# Fitting a helical minibinder to a peroxiredoxin

How does a small protein cover a surface that is oily in some places and charged in others? This site on a thioredoxin-dependent peroxiredoxin from Actinomycetes sets hydrophobic loops and prolines beside positively charged arginines, and a 63-residue minibinder has to accommodate both. All structures and outcomes described here are computed predictions, and none is a laboratory measurement.

Target sequence: MLAIGSPAPDLEFQDTTGRPVRLSDHRGHPVLLYFLRSSTCPVCNRHVRDLAANAARLADVRILLVVPEDRSTAAAWRARRDVGFPVLVGRGDHPHQRVGLGRRVFGSIQQSGTVLLDAAGAVRHVRAATVPTGGYDRAAILAAVDALRTDTTGAPGNAVC

Starting binder: PSKYELAFEAASEVIREFMRLLRRFRRRNPGNDSAEVRRDYRLILEIMFEDARSEALETLANA

Folding the sequences together gives this model.
Amino acid sequence: MLAIGSPAPDLEFQDTTGRPVRLSDHRGHPVLLYFLRSSTCPVCNRHVRDLAANAARLADVRILLVVPEDRSTAAAWRARRDVGFPVLVGRGDHPHQRVGLGRRVFGSIQQSGTVLLDAAGAVRHVRAATVPTGGYDRAAILAAVDALRTDTTGAPGNAVC
Amino acid sequence: PSKYELAFEAASEVIREFMRLLRRFRRRNPGNDSAEVRRDYRLILEIMFEDARSEALETLANA
């Protein structure tokens, strides 16, 4: 899994219409990536609804959902569930593996997780779990986002000459 | 059908999906009774129950 304080690699995905999406496209904004175990995972779908319910507290955060399925499956899921966030898939690769989310149980279970990036693309929060309930923690996410708001770059205490 | 019957059916569908996964897992591991395989069975069961619980409770909330 990615290390706190380190820059995330400039990962590239595609959205459900096939348009490429790079993490560097979101510099200047915090980014929350939620990696679902699958689009049909009920726990993961509950977490997506929880993100939507907290959208006002995350208004300055670019929320991106990543599913392991192909683009057509992801598009159908987004439409069927009326998902209000961009949904991303891999571009001929396994996007979860690129952030260290493996597959367990002889490839049968995809790990899920959460990654929060600050406006500079540095990692500020991570979760990784095989049991999906451990891949998302609302209180921890909100606390990490609040910390970004109070952790201003160039604060006077850091400008010692 | 009552909201409780709907919730039961939603959970049952999740369980049936995981039963299909368990059958595929068993076919790939015939006769294997290692500690790792036993741990993986328990992990699949844990996930199945969490998914079924979540689906049932969501169905009750939306009924």

At the start, the binder's second helix runs from the target's Val105 loop, past Ile109 and the Thr130 to Pro132 stretch, to Pro42 and Val43, near which lie target Arg37, Arg46 and Arg49. The first helix touches target Val105 and Phe106. Each design is made from the best design so far and compared with it.

## The hydrophobic loops and the middle of the site

What happens when the binder takes the swaps Phe25 to Gln, Asp40 to Lys and Ser54 to Asp?

Result: The design is less likely to bind, by the model, and is set aside. Binder Phe25 originally rests against target Val105 and Phe106, and Asp40 against Val105. Binder Ser54 sits on target Pro42 and Val43 and hydrogen-bonds to Arg46. The variant has no reliable placement, perhaps because it removes an aromatic ring from one hydrophobic patch and presses a charge against another.

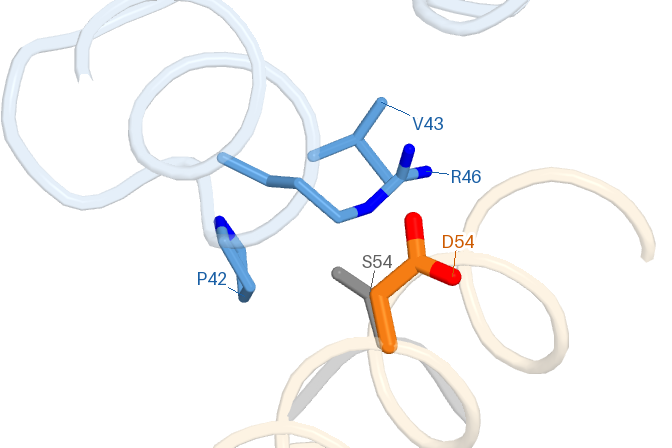
Ser54 to Asp is overlaid on the earlier pose, with the old side chain gray, the new one orange, and target Pro42, Val43 and Arg46 blue. Only one of the repeated predictions is pictured each time, with dashes for its possible hydrogen bonds; the text goes by what most predictions agree on, which may be fewer bonds.

How do Leu21 to Asn, Ile44 to Arg and Ile47 to Trp fare?

Result: They are predicted to destabilize the complex greatly. Binder Ile47 nestles among target Ile109, Thr130, Val131 and Pro132, while binder Ile44 meets target Val105 and binder Leu21 grazes Ser108 and Ile109. After the swaps, the model cannot settle on a pose. Tryptophan may be too bulky for that space, and arginine is costly to bury against valine, but their effects cannot be separated.

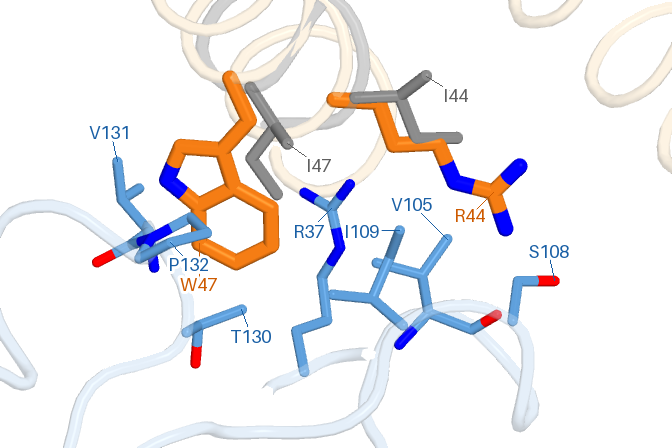
Ile47 to Trp and Ile44 to Arg are overlaid on the earlier pose, near target Val105, Ile109 and Thr130 to Pro132.

What about Phe25 to Asp with Glu50 to Ala?

Result: This design scores below the starting binder. It replaces the ring that covers target Val105 and Phe106 with a carboxylate, and trims a glutamate that brushes target Val43, Val131 and Thr133. No dependable pose emerges. Both polar replacements of binder Phe25 appear in losing designs, which suggests that this loop prefers a hydrophobic partner.

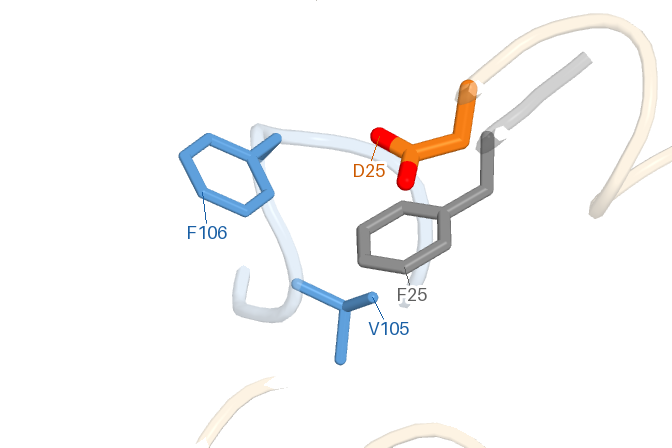
Phe25 to Asp is overlaid on the earlier pose beside target Val105 and Phe106.

What follows from Glu50 to Gln and Ser54 to Glu?

Result: Binding becomes far less likely, by the model, and the starting binder stays. In effect, a negative charge moves one turn along the second helix, from a position with only glancing contact to one directly against target Pro42 and Val43. Glutamate could in principle pair with target Arg46, but no trustworthy pose supports that. Binder position 54 may have little room for a long, charged side chain.

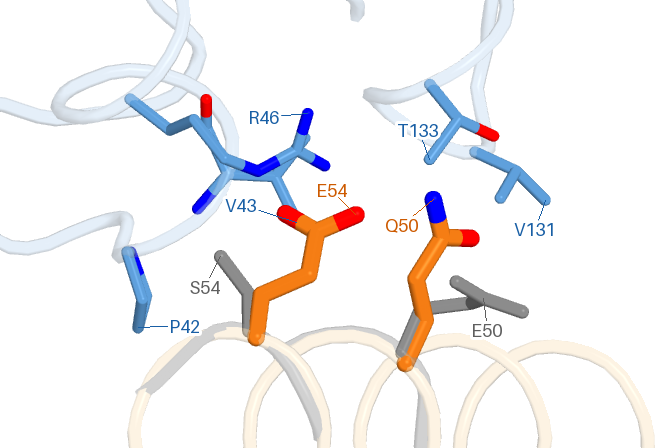
Ser54 to Glu and Glu50 to Gln are overlaid on the earlier pose, with target Pro42, Val43, Arg46, Val131 and Thr133.

What do Glu13 to Arg, Asp40 to Asn and Ser54 to Ala do?

Result: They are predicted to stabilize the complex, and all three are carried forward. Binder Ala54 gives up the hydrogen bond to target Arg46 but stays on Pro42 and Val43, where a methyl group plausibly suits the nonpolar surface. Binder Asn40 keeps the contact with target Val105 while shedding a charge. Position 13 has no lasting contact in either form. No one swap can claim the gain.

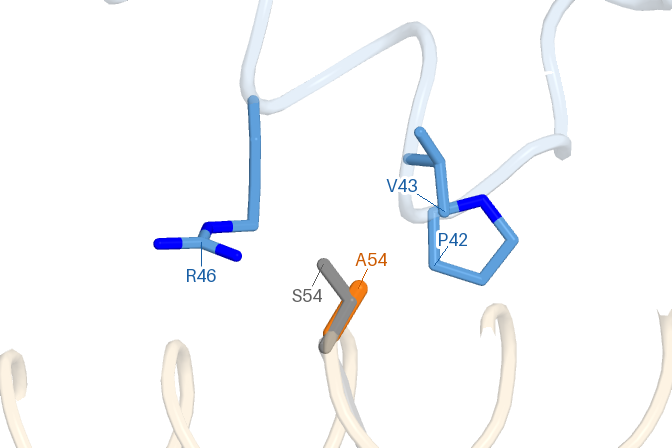
Ser54 to Ala is shown with target Pro42, Val43 and Arg46.

## The binder's loop and the face toward the arginines

How does the binder respond to Pro30 to Ala and Leu45 to Lys?

Result: The design scores above the best design so far and replaces it. Neither position 30, in the connecting loop, nor position 45, in the second helix, holds a contact with the target before or after. Elsewhere, binder Leu21 settles against target Ser108, and binder Glu58 against target Arg46. A subtle adjustment of the fold is possible, but direct contacts at the swapped positions do not explain the gain.

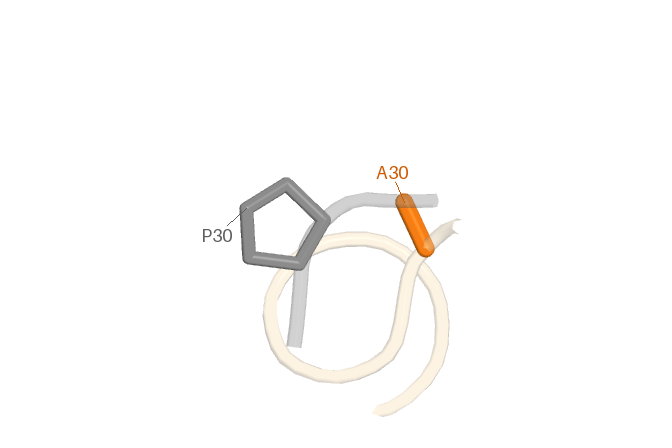
Pro30 to Ala is shown with no target residue near enough to draw.

What comes of Glu46 to Gln, Asp51 to Asn and Glu58 to Asp?

Result: By the model, this binder is less likely to bind. Its Gln46 still touches target Val131, and its Asp58 retains salt bridges to target Arg46 and Arg49, though it no longer packs against the latter. Binder Asn51 stays on target Pro42 and gains packing and a backbone hydrogen bond with Val43, but loses the salt bridge to Arg37. That missing charge pair is a plausible cause.

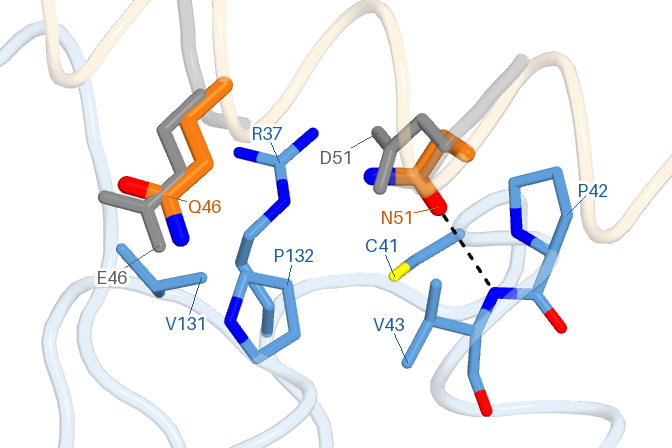
Asp51 to Asn and Glu46 to Gln are shown near target Arg37, Pro42, Val43 and Val131.

Where do Leu43 to Asp, Glu50 to Ile and Glu58 to Ile lead?

Result: The design scores far below the best design so far. Beforehand, binder Leu43 skims target Thr130 and Val131, Glu50 leans on target Thr133, and Glu58 pairs with target Arg46 and Arg49. The variant cannot be placed with confidence. Isoleucine cannot form those salt bridges, and aspartate brings charge toward a largely nonpolar stretch, but which swap matters most is unresolved.

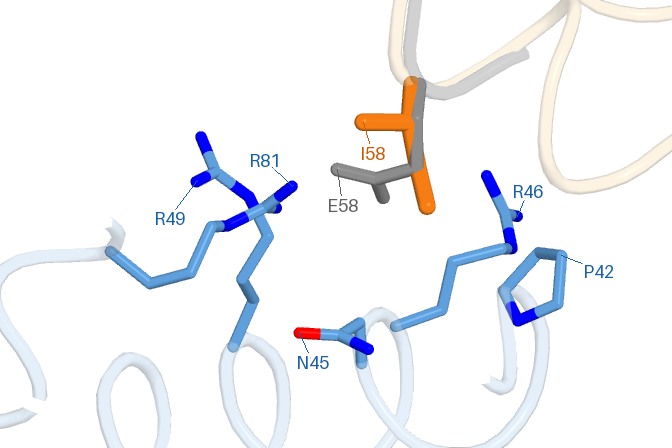
Glu58 to Ile is shown near target Pro42, Asn45, Arg46 and Arg49.

What is the effect of Ile47 to Gln, Ala54 to Leu and Glu58 to Lys?

Result: A large destabilization of the complex is predicted, with no convincing pose. Each swap has a possible cost. Glutamine puts a polar amide where isoleucine lies among target Ile109, Val131 and Pro132. Leucine adds bulk where alanine fits against target Pro42 and Val43. Lysine turns an attraction to target Arg46 and Arg49 into likely repulsion.

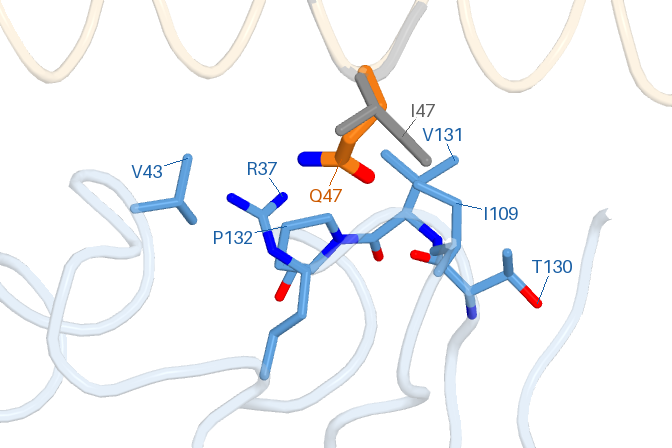
Ile47 to Gln is overlaid on the earlier pose, near target Ile109, Thr130, Val131 and Pro132.

How do Arg16 to Glu, Met19 to Leu and Asp51 to Glu turn out?

Result: The design is more likely to bind, by the model, and becomes the best design so far. Binder Glu51 preserves the salt bridge to target Arg37 and the contact with Pro42. Longer by one methylene, it also reaches target Cys41 and Val43 and hydrogen-bonds to the Val43 backbone. This is the most visible explanation, although the swaps at 16 and 19, which make no persistent target contact, could act through the fold.

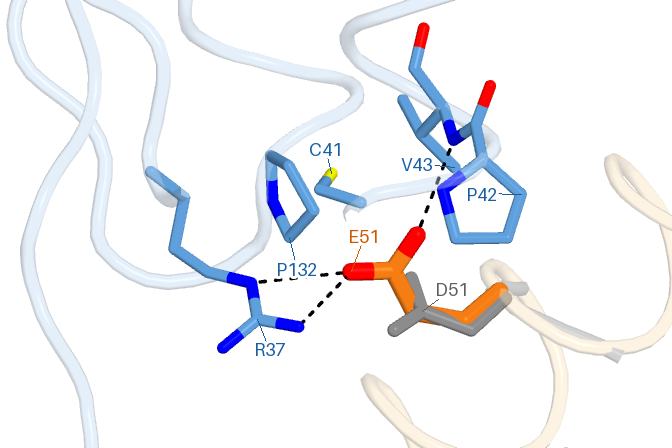
Asp51 to Glu is shown with target Arg37, Cys41, Pro42, Val43 and Pro132.

What happens with Phe18 to Val and Ala61 to Gly?

Result: The pair is predicted to destabilize the complex severely. Binder Phe18 only grazes target Arg37 and Ile109, as binder Ala61 does target Arg49, so contacts hardly explain why the pose becomes uncertain. Valine and glycine both favor helices less than the residues they replace, and losing the ring may loosen the binder's own packing.

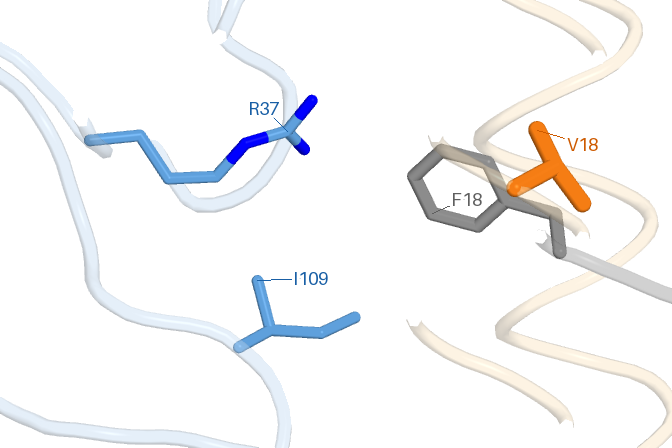
Phe18 to Val is shown beside target Arg37 and Ile109.

And Glu50 to Arg, Glu55 to Gly and Glu58 to Lys?

Result: This design is much less likely to bind, by the model. The original glutamates meet target Thr133, Pro42, and the Arg46 and Arg49 pair, respectively, and the variant finds no reliable position. Positive side chains probably repel this arginine-rich surface, while glycine may weaken the helix.

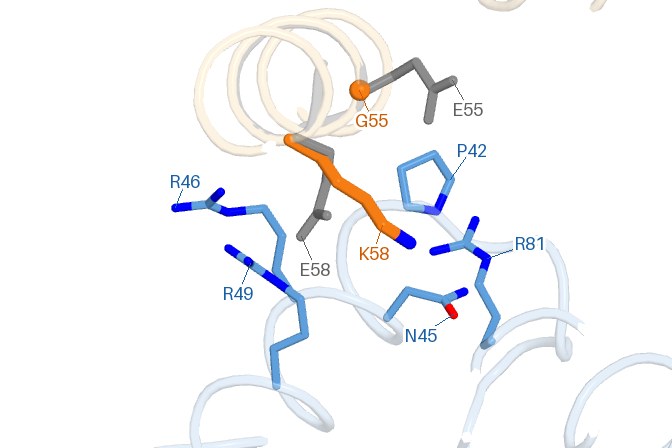
Glu58 to Lys and Glu55 to Gly are overlaid on the earlier pose, near target Pro42, Arg46 and Arg49.

## Along the second helix, from target Val105 to Pro42

What do Ile44 to Phe and Glu58 to Leu bring?

Result: They are predicted to stabilize the complex, and both are kept. Binder Phe44 stays on target Val105. Binder Leu58 gives up the salt bridges but lies against target Pro42, Arg46 and Arg49, plausibly exploiting the arginines' hydrocarbon stems. Binder Val37 and Asn40 gain contact with target Phe106, binder Phe25 trades target Val105 for Ser108, and binder Leu43 leaves target Thr130.

Position 58 therefore need not be acidic. The earlier loss with isoleucine there may reflect its different branching or the swaps that accompany it.

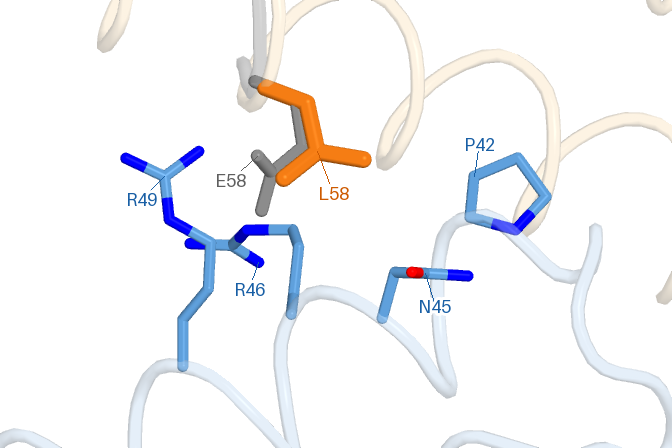
Glu58 to Leu is shown with target Pro42, Asn45, Arg46 and Arg49.

How does a design with Leu43 to Ala and Ala56 to Ile compare?

Result: It scores far below the best design so far. Binder Leu43 by now rests on target Val105, which alanine scarcely reaches, while position 56 has no steady partner either way. The binder shifts: its Arg13 meets target Pro42 and its Phe18 meets target Arg37 and Ile109, but its Phe25, Tyr41 and Glu46 lose target Ser108, Phe106 and Val131, respectively. Leucine's bulk may help hold the helix against the loops.

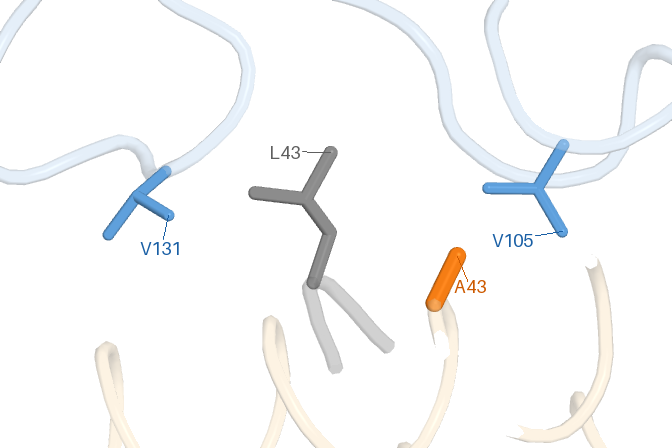
Leu43 to Ala is shown beside target Val105 and Val131.

What changes with Phe44 to His and Glu51 to Thr?

Result: Binding is less likely, by the model. Binder His44 touches target Val105 and Ile109 and hydrogen-bonds to Ser108. Binder Thr51, short and neutral, meets only target Pro132, losing the Arg37 salt bridge and the Val43 backbone bond. The pose moves, and binder Glu17 takes up target Arg37 and Thr40, while other contacts with target Phe106, Ser108 and Val131 disappear. The new polar interactions apparently do not make up for the losses.

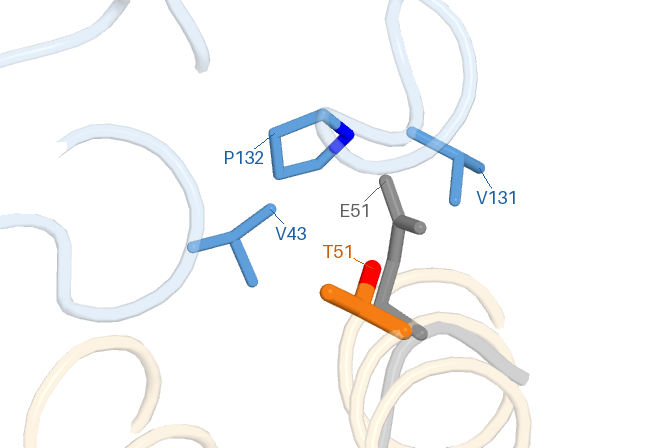
Glu51 to Thr is shown with the old binder overlaid on the new pose, near target Val43, Val131 and Pro132.

What about Glu51 to Gln, Arg53 to Gln and Leu57 to Tyr?

Result: These swaps are predicted to destabilize the complex and are dropped. Binder Gln53 removes a positive charge near target Arg46, and Tyr57 keeps leucine's contact with that arginine. Binder Glu50 exchanges packing for a hydrogen bond with target Thr133, and Leu58 gains target Asn45. Binder Gln51 still touches target Pro42 and Val43 but lacks the salt bridge and backbone bond. Since glutamine is nearly glutamate's size, the loss suggests that charge matters here.

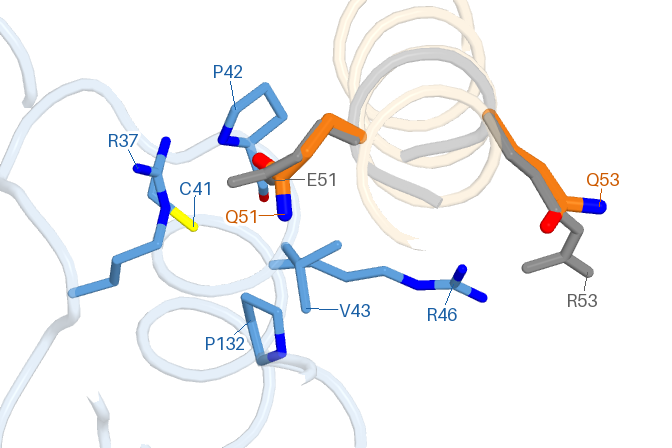
Glu51 to Gln and Arg53 to Gln are shown near target Arg37, Pro42, Val43 and Arg46.

## The whole interface

The best design overall carries Glu13 to Arg, Arg16 to Glu, Met19 to Leu, Pro30 to Ala, Asp40 to Asn, Ile44 to Phe, Leu45 to Lys, Asp51 to Glu, Ser54 to Ala and Glu58 to Leu. By the model, it is far more likely to bind than the starting binder, and its interface is predicted with confidence.

Its sequence: PSKYELAFEAASRVIEEFLRLLRRFRRRNAGNDSAEVRRNYRLFKEIMFEEARAEALLTLANA

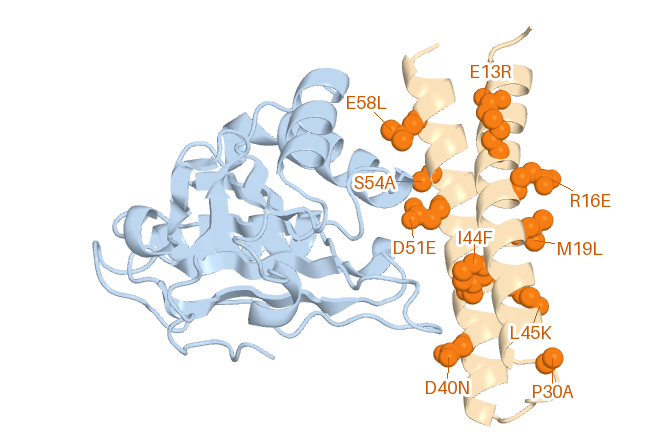
The final complex is shown with the target pale blue, the binder pale orange, and side chains that differ from the start as orange spheres.

What does this target want from a binder? Because swaps always come in groups, each preference is an inference. The predictions favor hydrophobic cover for the target's Val105 and Phe106 loop, supplied by binder Phe25, Leu43 and Phe44 with help from Val37, Tyr41 and a neutral Asn40. In the middle, they favor keeping binder Ile47 against target Ile109 and Thr130 to Pro132, and binder Glu50 beside target Thr133.

Around target Pro42, they favor a small alanine at binder position 54, leucine at 58, and an acid at 51, preferably a glutamate that reaches both target Arg37 and the Val43 backbone. They disfavor polar replacements at binder positions 25, 43, 44 and 47, extra bulk at 47 or 54, acids at 54, and new positive charge at 50 or 58. They also disfavor shrinking binder Phe18 or Leu43 and placing glycine in the second helix.